Tuning a nanobody against a Knr4/Smi1-like protein

The nanobody covered a mixed surface on its target, a Knr4/Smi1-like domain-containing protein from Oscillatoriales. A loop bearing charged, polar and hydrophobic side chains lay beside several strand residues, with short stretches of helix completing the site.

Target sequence: MNHILIQDSAHHPQLFVWNGAIPANRLQTWLEKRNLKLPNDLIELWEMTGGGELFESETILSPFGDRNLGDDIDSVNELHHTQGMTQEYLLFHIGTGLSAVRLTDGRYVTLSDSYQELSKFLTLADWYRDELRSEYGSRYKLDALLV

Starting nanobody (VHH) sequence: QVQLQESGGGLVQAGGSLRLSCAASGNTVSRYLIGWYRQAPGKERELVASINRAGIINYADSVKGRFTISRDNAKNTVYLQMNSLKPEDTAVYYCAAAEYRSYLDYGLSIDAYPYWGQGTQVTVSS

Predicted starting complex, target first:
Amino acid sequence: MNHILIQDSAHHPQLFVWNGAIPANRLQTWLEKRNLKLPNDLIELWEMTGGGELFESETILSPFGDRNLGDDIDSVNELHHTQGMTQEYLLFHIGTGLSAVRLTDGRYVTLSDSYQELSKFLTLADWYRDELRSEYGSRYKLDALLV
Amino acid sequence: QVQLQESGGGLVQAGGSLRLSCAASGNTVSRYLIGWYRQAPGKERELVASINRAGIINYADSVKGRFTISRDNAKNTVYLQMNSLKPEDTAVYYCAAAEYRSYLDYGLSIDAYPYWGQGTQVTVSS
């Protein structure tokens, strides 16, 4: 569970536009059809939120997104595979950069435009803190006192 | 909030080519779903081509293979390259931008696009 991301979402709902919860059985079917084994914290985030837009510009891709909106995980990954991203990566975030699950070991990574690994994270919480919150935390005053 | 300015319209003979530009200011163009729309006299405004935040492109069937949409983030501009033009392509061409929330609220309707350019006339003579 990515507690800091969920807390930020609850305290700043205007900055987190979610698609809505995905039923666990529906998400499990989606994973099985693709023979995907993904980190539990990403699965939990999708179950709770369905992916969406963060900080007005960052996208958490959705298993049940919209191709035309640009948050459909299948369509976005298909595009990047045609552009040279190897099948070992599943993108789950686009925006300031590209972020993926490395399917060989379940680590979170960031990728350059040429799909070279830049940073690695063990948990989604560490990824969120270092990749997004570090950039947007001061801009949107995410550490302000709770009301 | 983004402001859009079209350019590149004009009169061209059938079979010719034009390149339309949609220059964005006030925000980065890559944040938006960008659509080129056109409206011929007496007709409804119709989608011609779109490019979303992820770079995924769609074309209307009537222009597929003849028109190419592209985005240049360094110039904050979206282009519509129009080749093999036909008299039926005669219309005012509009650039439009949609935010993520607008698309979620209005779906695929034209109402999802709060930001529009002024339009540029394309006239294809026979």

Residues are numbered sequentially along each chain, without an antibody numbering scheme. All structures and effects on binding here are predictions, plausible estimates that were never measured. Each mutant was built from, and compared with, the best design so far, called the working design.

1. The first mutant changed CDR3 in two places, R to A at position 101 and L to Y at position 108. R101 had grazed target Q14, and L108 had packed against target N68. The pair was computed to be strongly unfavorable, and no reliable binding pose emerged. Either the lost arginine or the bulkier ring could have been responsible.

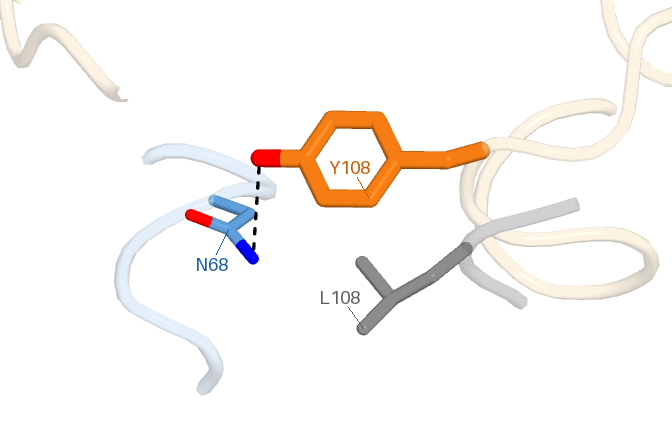
L to Y at binder position 108 beside target N68, with the old side chain gray, the new one orange and target residues blue. Dashes in these pictures mark polar contacts in a single prediction; the text goes by what most predictions agree on, which may be fewer bonds.

2. Next came R to E at position 31 in CDR1 and Y to P at position 103 in CDR3. R31 had lightly touched target E56 and S57, while Y103 had rested on target D66, N68 and L69. The computed effect was highly unfavorable, leaving the complex poorly defined. Glutamate might have been repelled by target E56, and proline both removed a ring and constrained the backbone, but the effects could not be separated.

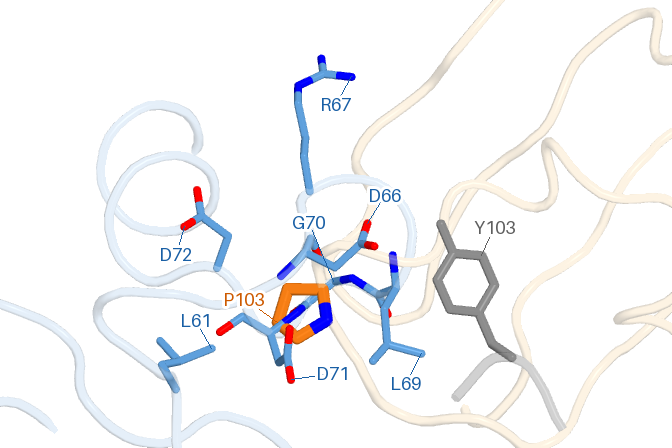
Y to P at binder position 103, overlaid on the earlier pose, near target D66, R67 and L69.

3. The mutation N to D at position 52 altered a CDR2 residue that hydrogen-bonded to the backbone of target R67 and N68 and packed against target N68, L69 and G70. It was computed to be very unfavorable, with no dependable pose. Aspartate has nearly the same shape as asparagine but lacks its hydrogen-donating amide, and it probably placed a charge where a neutral group was needed.

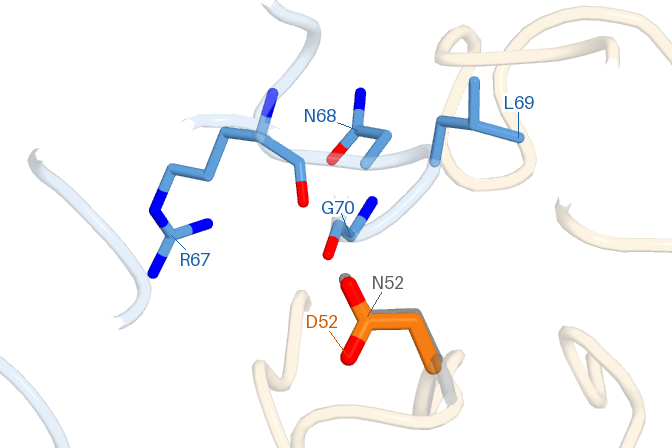
N to D at binder position 52, overlaid on the earlier pose, with target R67, N68, L69 and G70.

4. R to T at position 101 replaced only the arginine that brushed target Q14. This was computed to be severely unfavorable, and the nanobody could not be placed with confidence. So faint a contact did not explain the loss. The arginine may have supported the shape of CDR3 or complemented the acidic surface nearby.

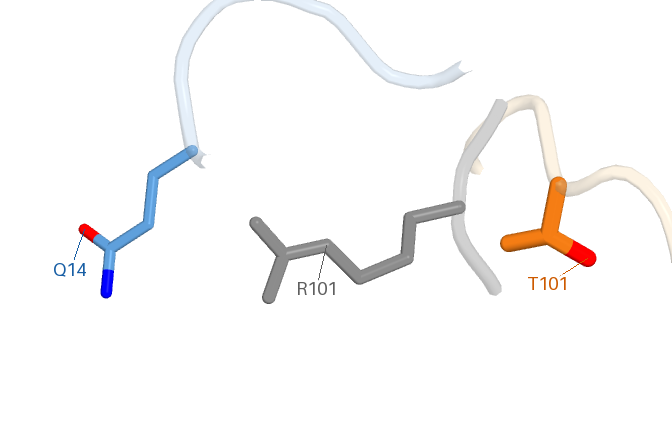
R to T at binder position 101, with target Q14.

5. G to S at position 55 added a small side chain in CDR2, where glycine had only skimmed target L79. The mutation was computed to be favorable, and this mutant became the working design. Serine touched L79 just as lightly, so direct contact did not account for the gain. It may have steadied the loop, since serine allows fewer backbone conformations than glycine.

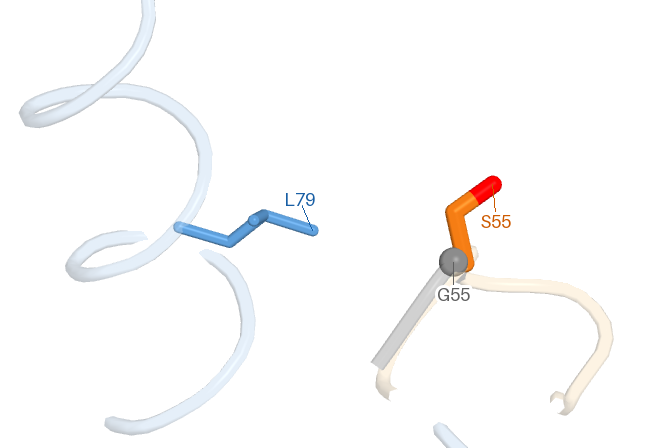
G to S at binder position 55, with target L79.

6. In CDR1, L to K at position 33 replaced a leucine in marginal contact with target N68. The outcome was computed to be strongly unfavorable, and no convincing pose was found. The leucine may have mattered mainly as hydrophobic support for the neighboring binder loops, a role poorly suited to a charged side chain.

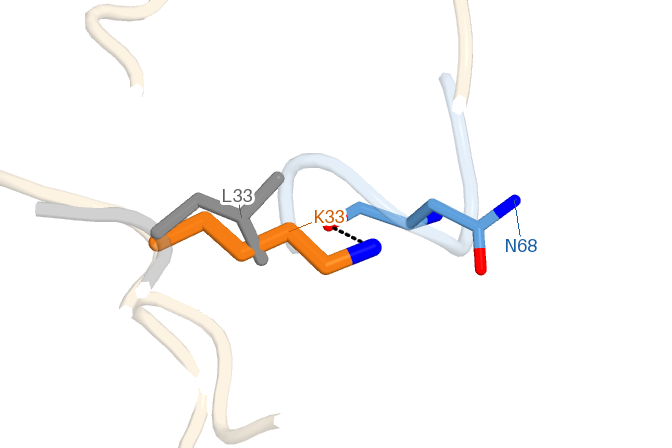
L to K at binder position 33, with target N68.

7. Y to N at position 103 exchanged the ring lying on target D66, N68 and L69 for a short amide. Computed to be highly unfavorable, the mutant had no well-defined pose. Asparagine, like the proline in mutant 2, presumably could not cover the stretch of target loop that tyrosine had spanned.

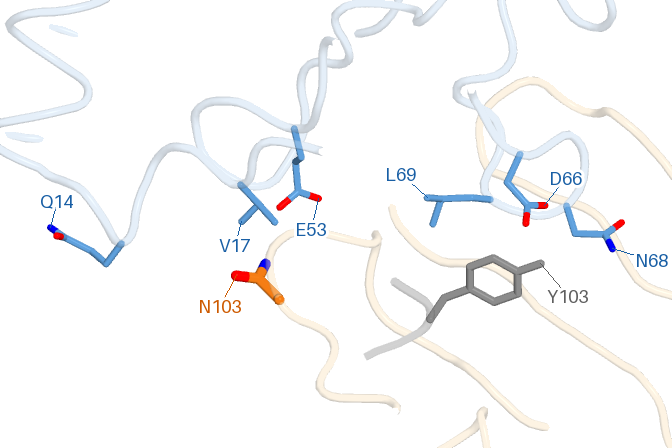
Y to N at binder position 103, overlaid on the earlier pose, near target D66, N68 and L69.

8. S to M at position 55 lengthened the side chain that grazed target L79. This was computed to be unfavorable. Methionine made no closer contact with L79, and binder N58 lost its hydrogen bond to target N68. The extra bulk may have nudged CDR2 without earning any packing in return.

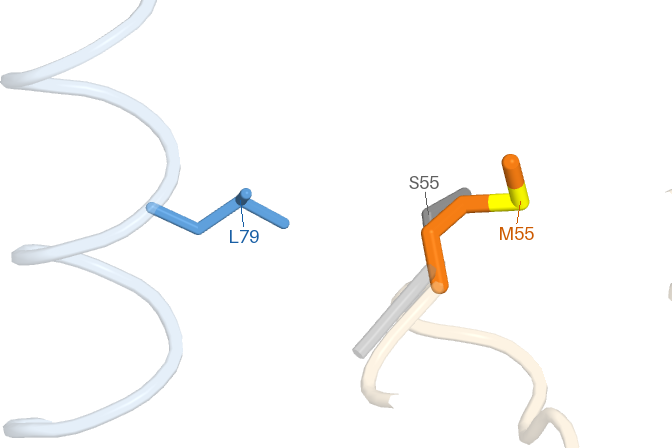
S to M at binder position 55, with target L79.

9. This mutant combined L to F at position 33 with I to V at position 56 in CDR2. L33 had just reached target N68, and binder I56 had packed against target R67, S75 and L79. Together the mutations were computed to be very unfavorable, and the pose became uncertain. Phenylalanine might have crowded its neighbors, or valine might have fallen short of the target helix.

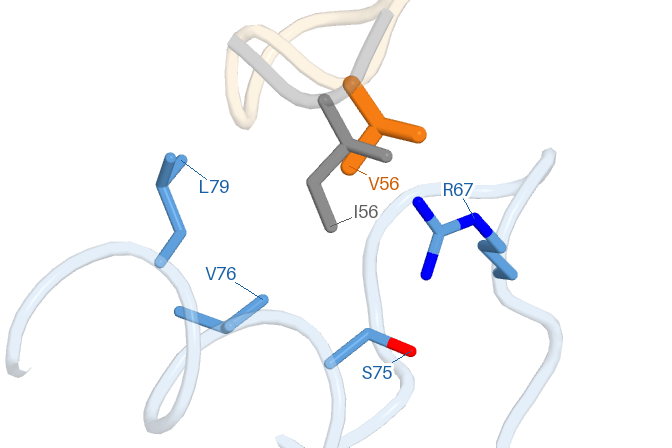
I to V at binder position 56, with target R67, S75, V76 and L79.

10. Y to R at position 100 was paired with S to G at position 109, both in CDR3. Y100 had packed against target V17, G52, E53, L69 and D71 and hydrogen-bonded to target N19 and D71, whereas S109 had no consistent target contact. The computed result was strongly unfavorable. Arginine kept the bond to N19, packed against E53 and L69 and formed a salt bridge with D71, but no longer covered V17 or G52. Binder R101 gained a hydrogen bond to the backbone of target Q14, while binder N52 lost its packing on target L69. Charge pairing apparently could not replace the ring's fit, although the glycine may also have contributed.

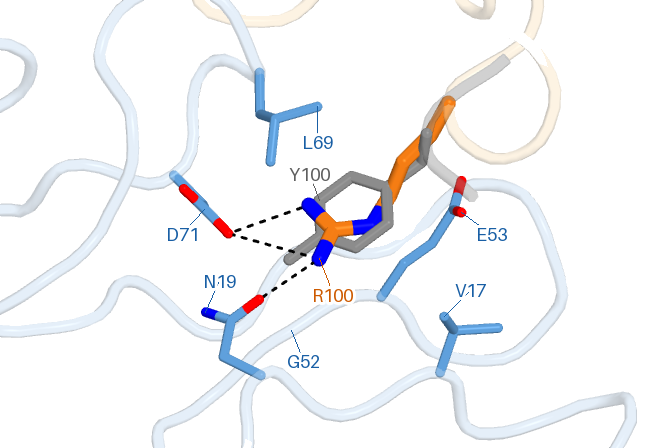
Y to R at binder position 100, with target V17, N19, G52, E53, L69 and D71.

11. N to D at position 52 was tried again, now in the presence of S55. The asparagine still bonded to the backbone of target R67 and N68 and packed against N68 and L69. Once more the mutation was computed to be severely unfavorable, with no trustworthy pose, which reinforced the inference that this site needed a neutral amide.

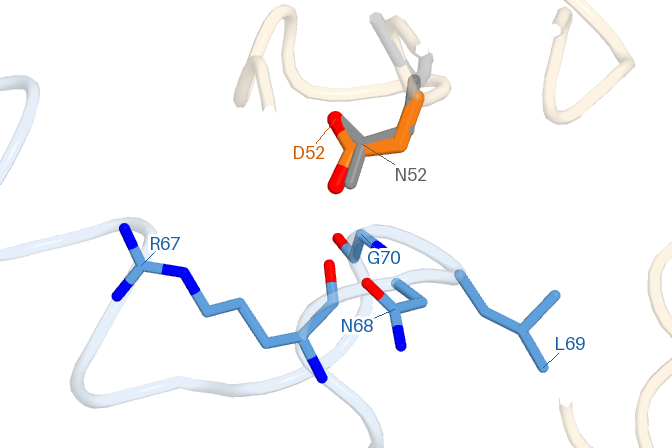
N to D at binder position 52, with target R67, N68, L69 and G70.

12. Y to K at position 100 was the sole mutation here, replacing the ring that lay among target V17, G52, E53, L69 and D71 and bonded to N19 and D71. It was computed to be highly unfavorable, and no clear pose remained. Despite the nearby acidic residues, a slender, flexible lysine was probably a poor substitute for a broad aromatic surface.

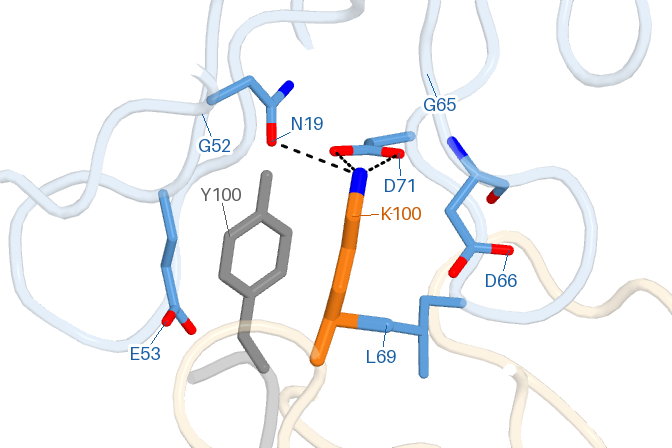
Y to K at binder position 100, near target N19, G52, E53, L69 and D71.

13. R to I at position 53 in CDR2 accompanied L to R at position 104 in CDR3. Binder R53 had packed against target E53, formed a salt bridge with it and hydrogen-bonded to target T59, while L104 had lain on target L69. The combination was computed to be favorable, and both mutations entered the working design. Isoleucine packed against target T59 and G70, and the new arginine hydrogen-bonded to the backbone of target W18. These contacts seemingly outweighed the lost ones, though neither mutation could be credited alone.

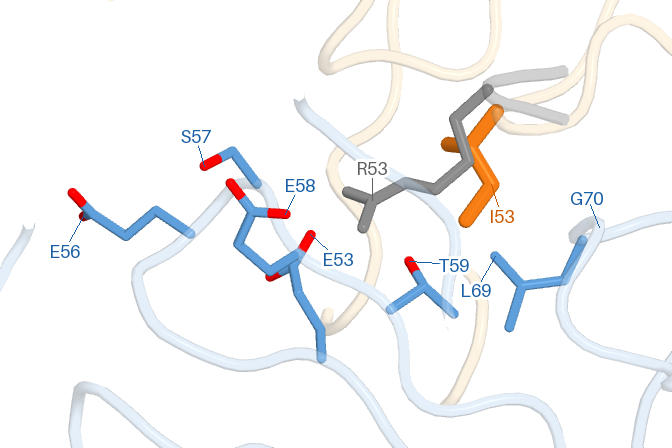
R to I at binder position 53, with target E53, T59, L69 and G70.

14. L to K at position 108 put a charge on the residue that packed against target N68. The change was computed to be very unfavorable and gave no reliable pose. Considered alongside the tyrosine in mutant 1, it suggested that a compact hydrophobic side chain suited this spot.

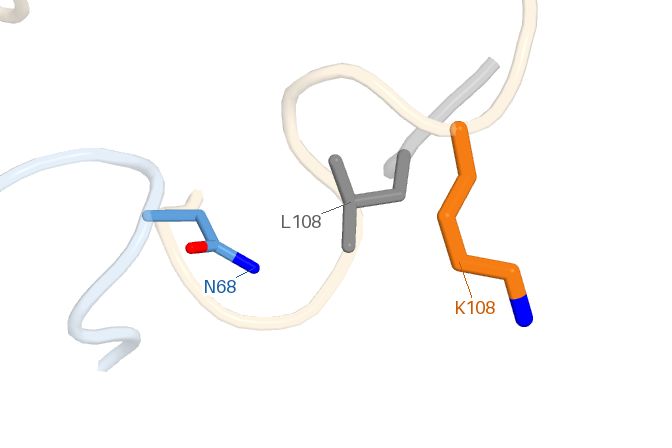
L to K at binder position 108, overlaid on the earlier pose, with target N68.

15. L to D at position 33 was joined by I to L at position 53. L33 by then packed against target L69, and binder I53 against target T59 and G70. This pairing was computed to be strongly unfavorable, and the placement of the nanobody was unresolved. A carboxylate beside L69 was a plausible cause, but the different branching of leucine at position 53 could also have mattered.

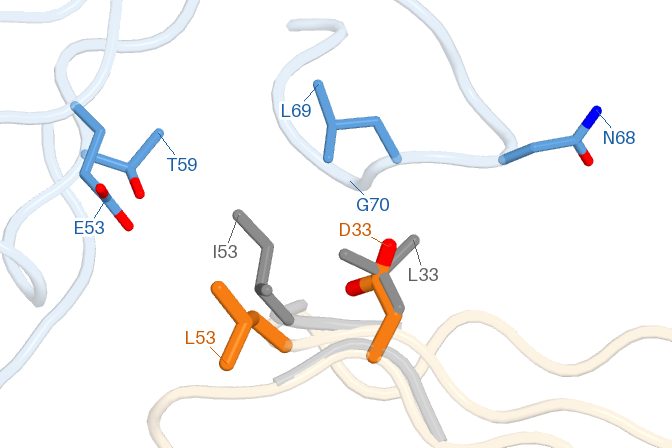
I to L at binder position 53 and L to D at position 33, overlaid on the earlier pose, with target E53, T59, N68, L69 and G70.

16. I to L at position 56 was made together with Y to K at position 100. Binder I56 had packed against target R67, S75 and V76, and Y100 had covered target V17, G52, E53, L69 and D71, bonding to D71. The mutant was computed to be unfavorable. Leucine traded V76 for L79, while lysine packed only against E53 and hydrogen-bonded to target T59. Binder I57 gained a backbone hydrogen bond to target R67, but binder N52 lost its packing on target N68 and L69, as did binder I53 on T59. The missing ring was again the likely problem. The penalty was milder than in mutant 12, but the working design had changed, so leucine was not necessarily the reason.

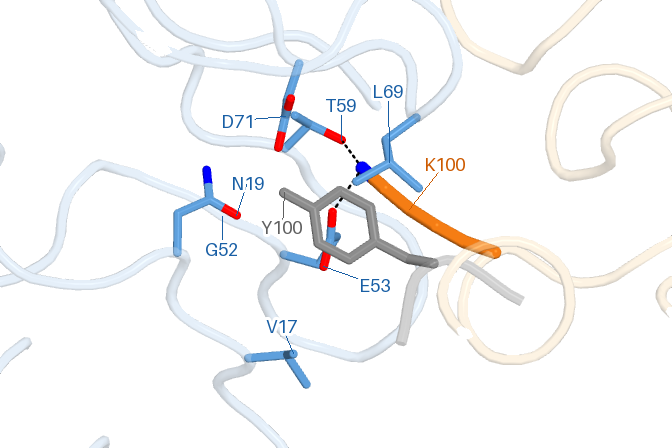
Y to K at binder position 100, with target V17, N19, G52, E53, T59, L69 and D71.

17. N to T at position 58 shortened a CDR2 side chain that hydrogen-bonded to target N68. The mutation was computed to be about neutral and was not kept. Threonine only brushed N68, which suggested that the hydrogen bond had contributed little.

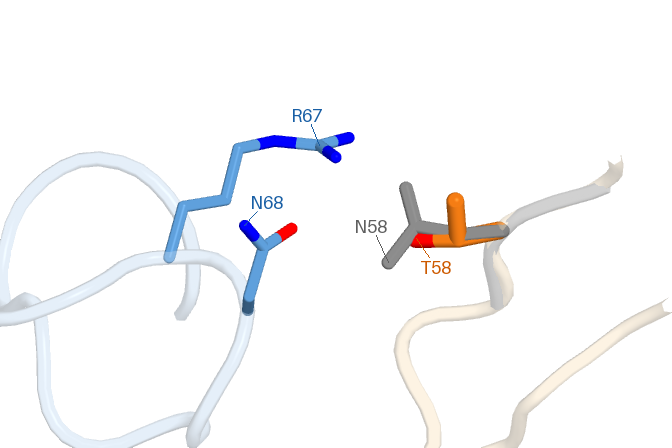
N to T at binder position 58, with target R67 and N68.

18. E to T at position 99 changed a CDR3 residue that had no persistent contact with the target. It was computed to be favorable and was adopted. Threonine made no steady contact either, but binder I53 gained packing on target L69, and binder Y100 recovered its hydrogen bond to target N19. The benefit was presumably indirect, through a better-seated loop or less negative charge near an acidic surface.

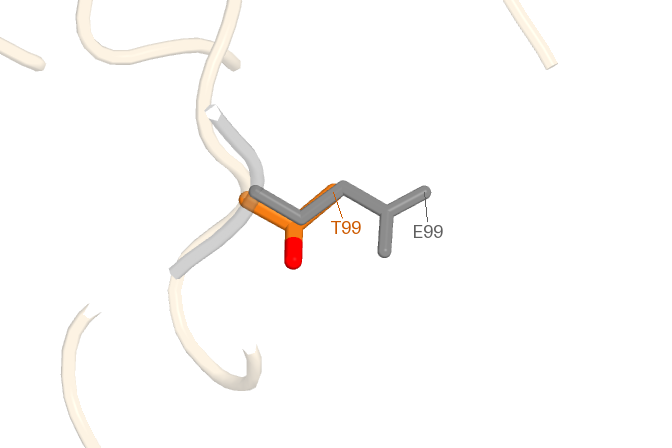
E to T at binder position 99, with no target residue close enough to be drawn.

Mutant 18 was the best design overall. It carried R to I at position 53, G to S at position 55, E to T at position 99 and L to R at position 104. Its interface was predicted with confidence, and it was computed to be far more favorable than the starting nanobody.

Final sequence: QVQLQESGGGLVQAGGSLRLSCAASGNTVSRYLIGWYRQAPGKERELVASINIASIINYADSVKGRFTISRDNAKNTVYLQMNSLKPEDTAVYYCAAATYRSYRDYGLSIDAYPYWGQGTQVTVSS

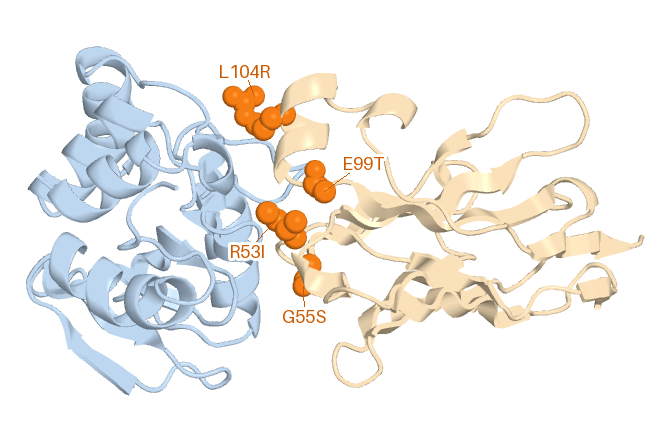
The final complex, with the target pale blue, the binder pale orange and the side chains that differ from the start as orange spheres.

The predictions favored a binder that held the target loop from D66 to D71 with both CDR2 and CDR3. Three binder positions stood out. Position 52 needed a neutral amide to bond to the backbone of target R67 and N68. Position 100 needed tyrosine, with its ring among target V17, G52, E53 and L69 and hydrogen bonds to N19 and D71. Position 103 called for another tyrosine, lying across target D66, N68 and L69 and, in the final model, bonding to D66.

Around these, the models favored leucine at binder positions 33 and 108, and arginine at 101, which finally bonded to the backbone of target Q14 and packed against V17. Binder I53, against target T59, L69 and G70, and R104, finally against target N19, were supported only as a pair. Binder I56 covered the target helix at S75 and V76, though it was never varied alone. Small, neutral serine at 55 and threonine at 99 were preferred, and position 58 tolerated threonine.

The changes to avoid, by these predictions, were aspartate at 52, a long side chain at 55, removal of either central tyrosine or of R101, and a charge at 33 or 108. Although the site was acidic, positive charge did not make up for lost aromatic packing.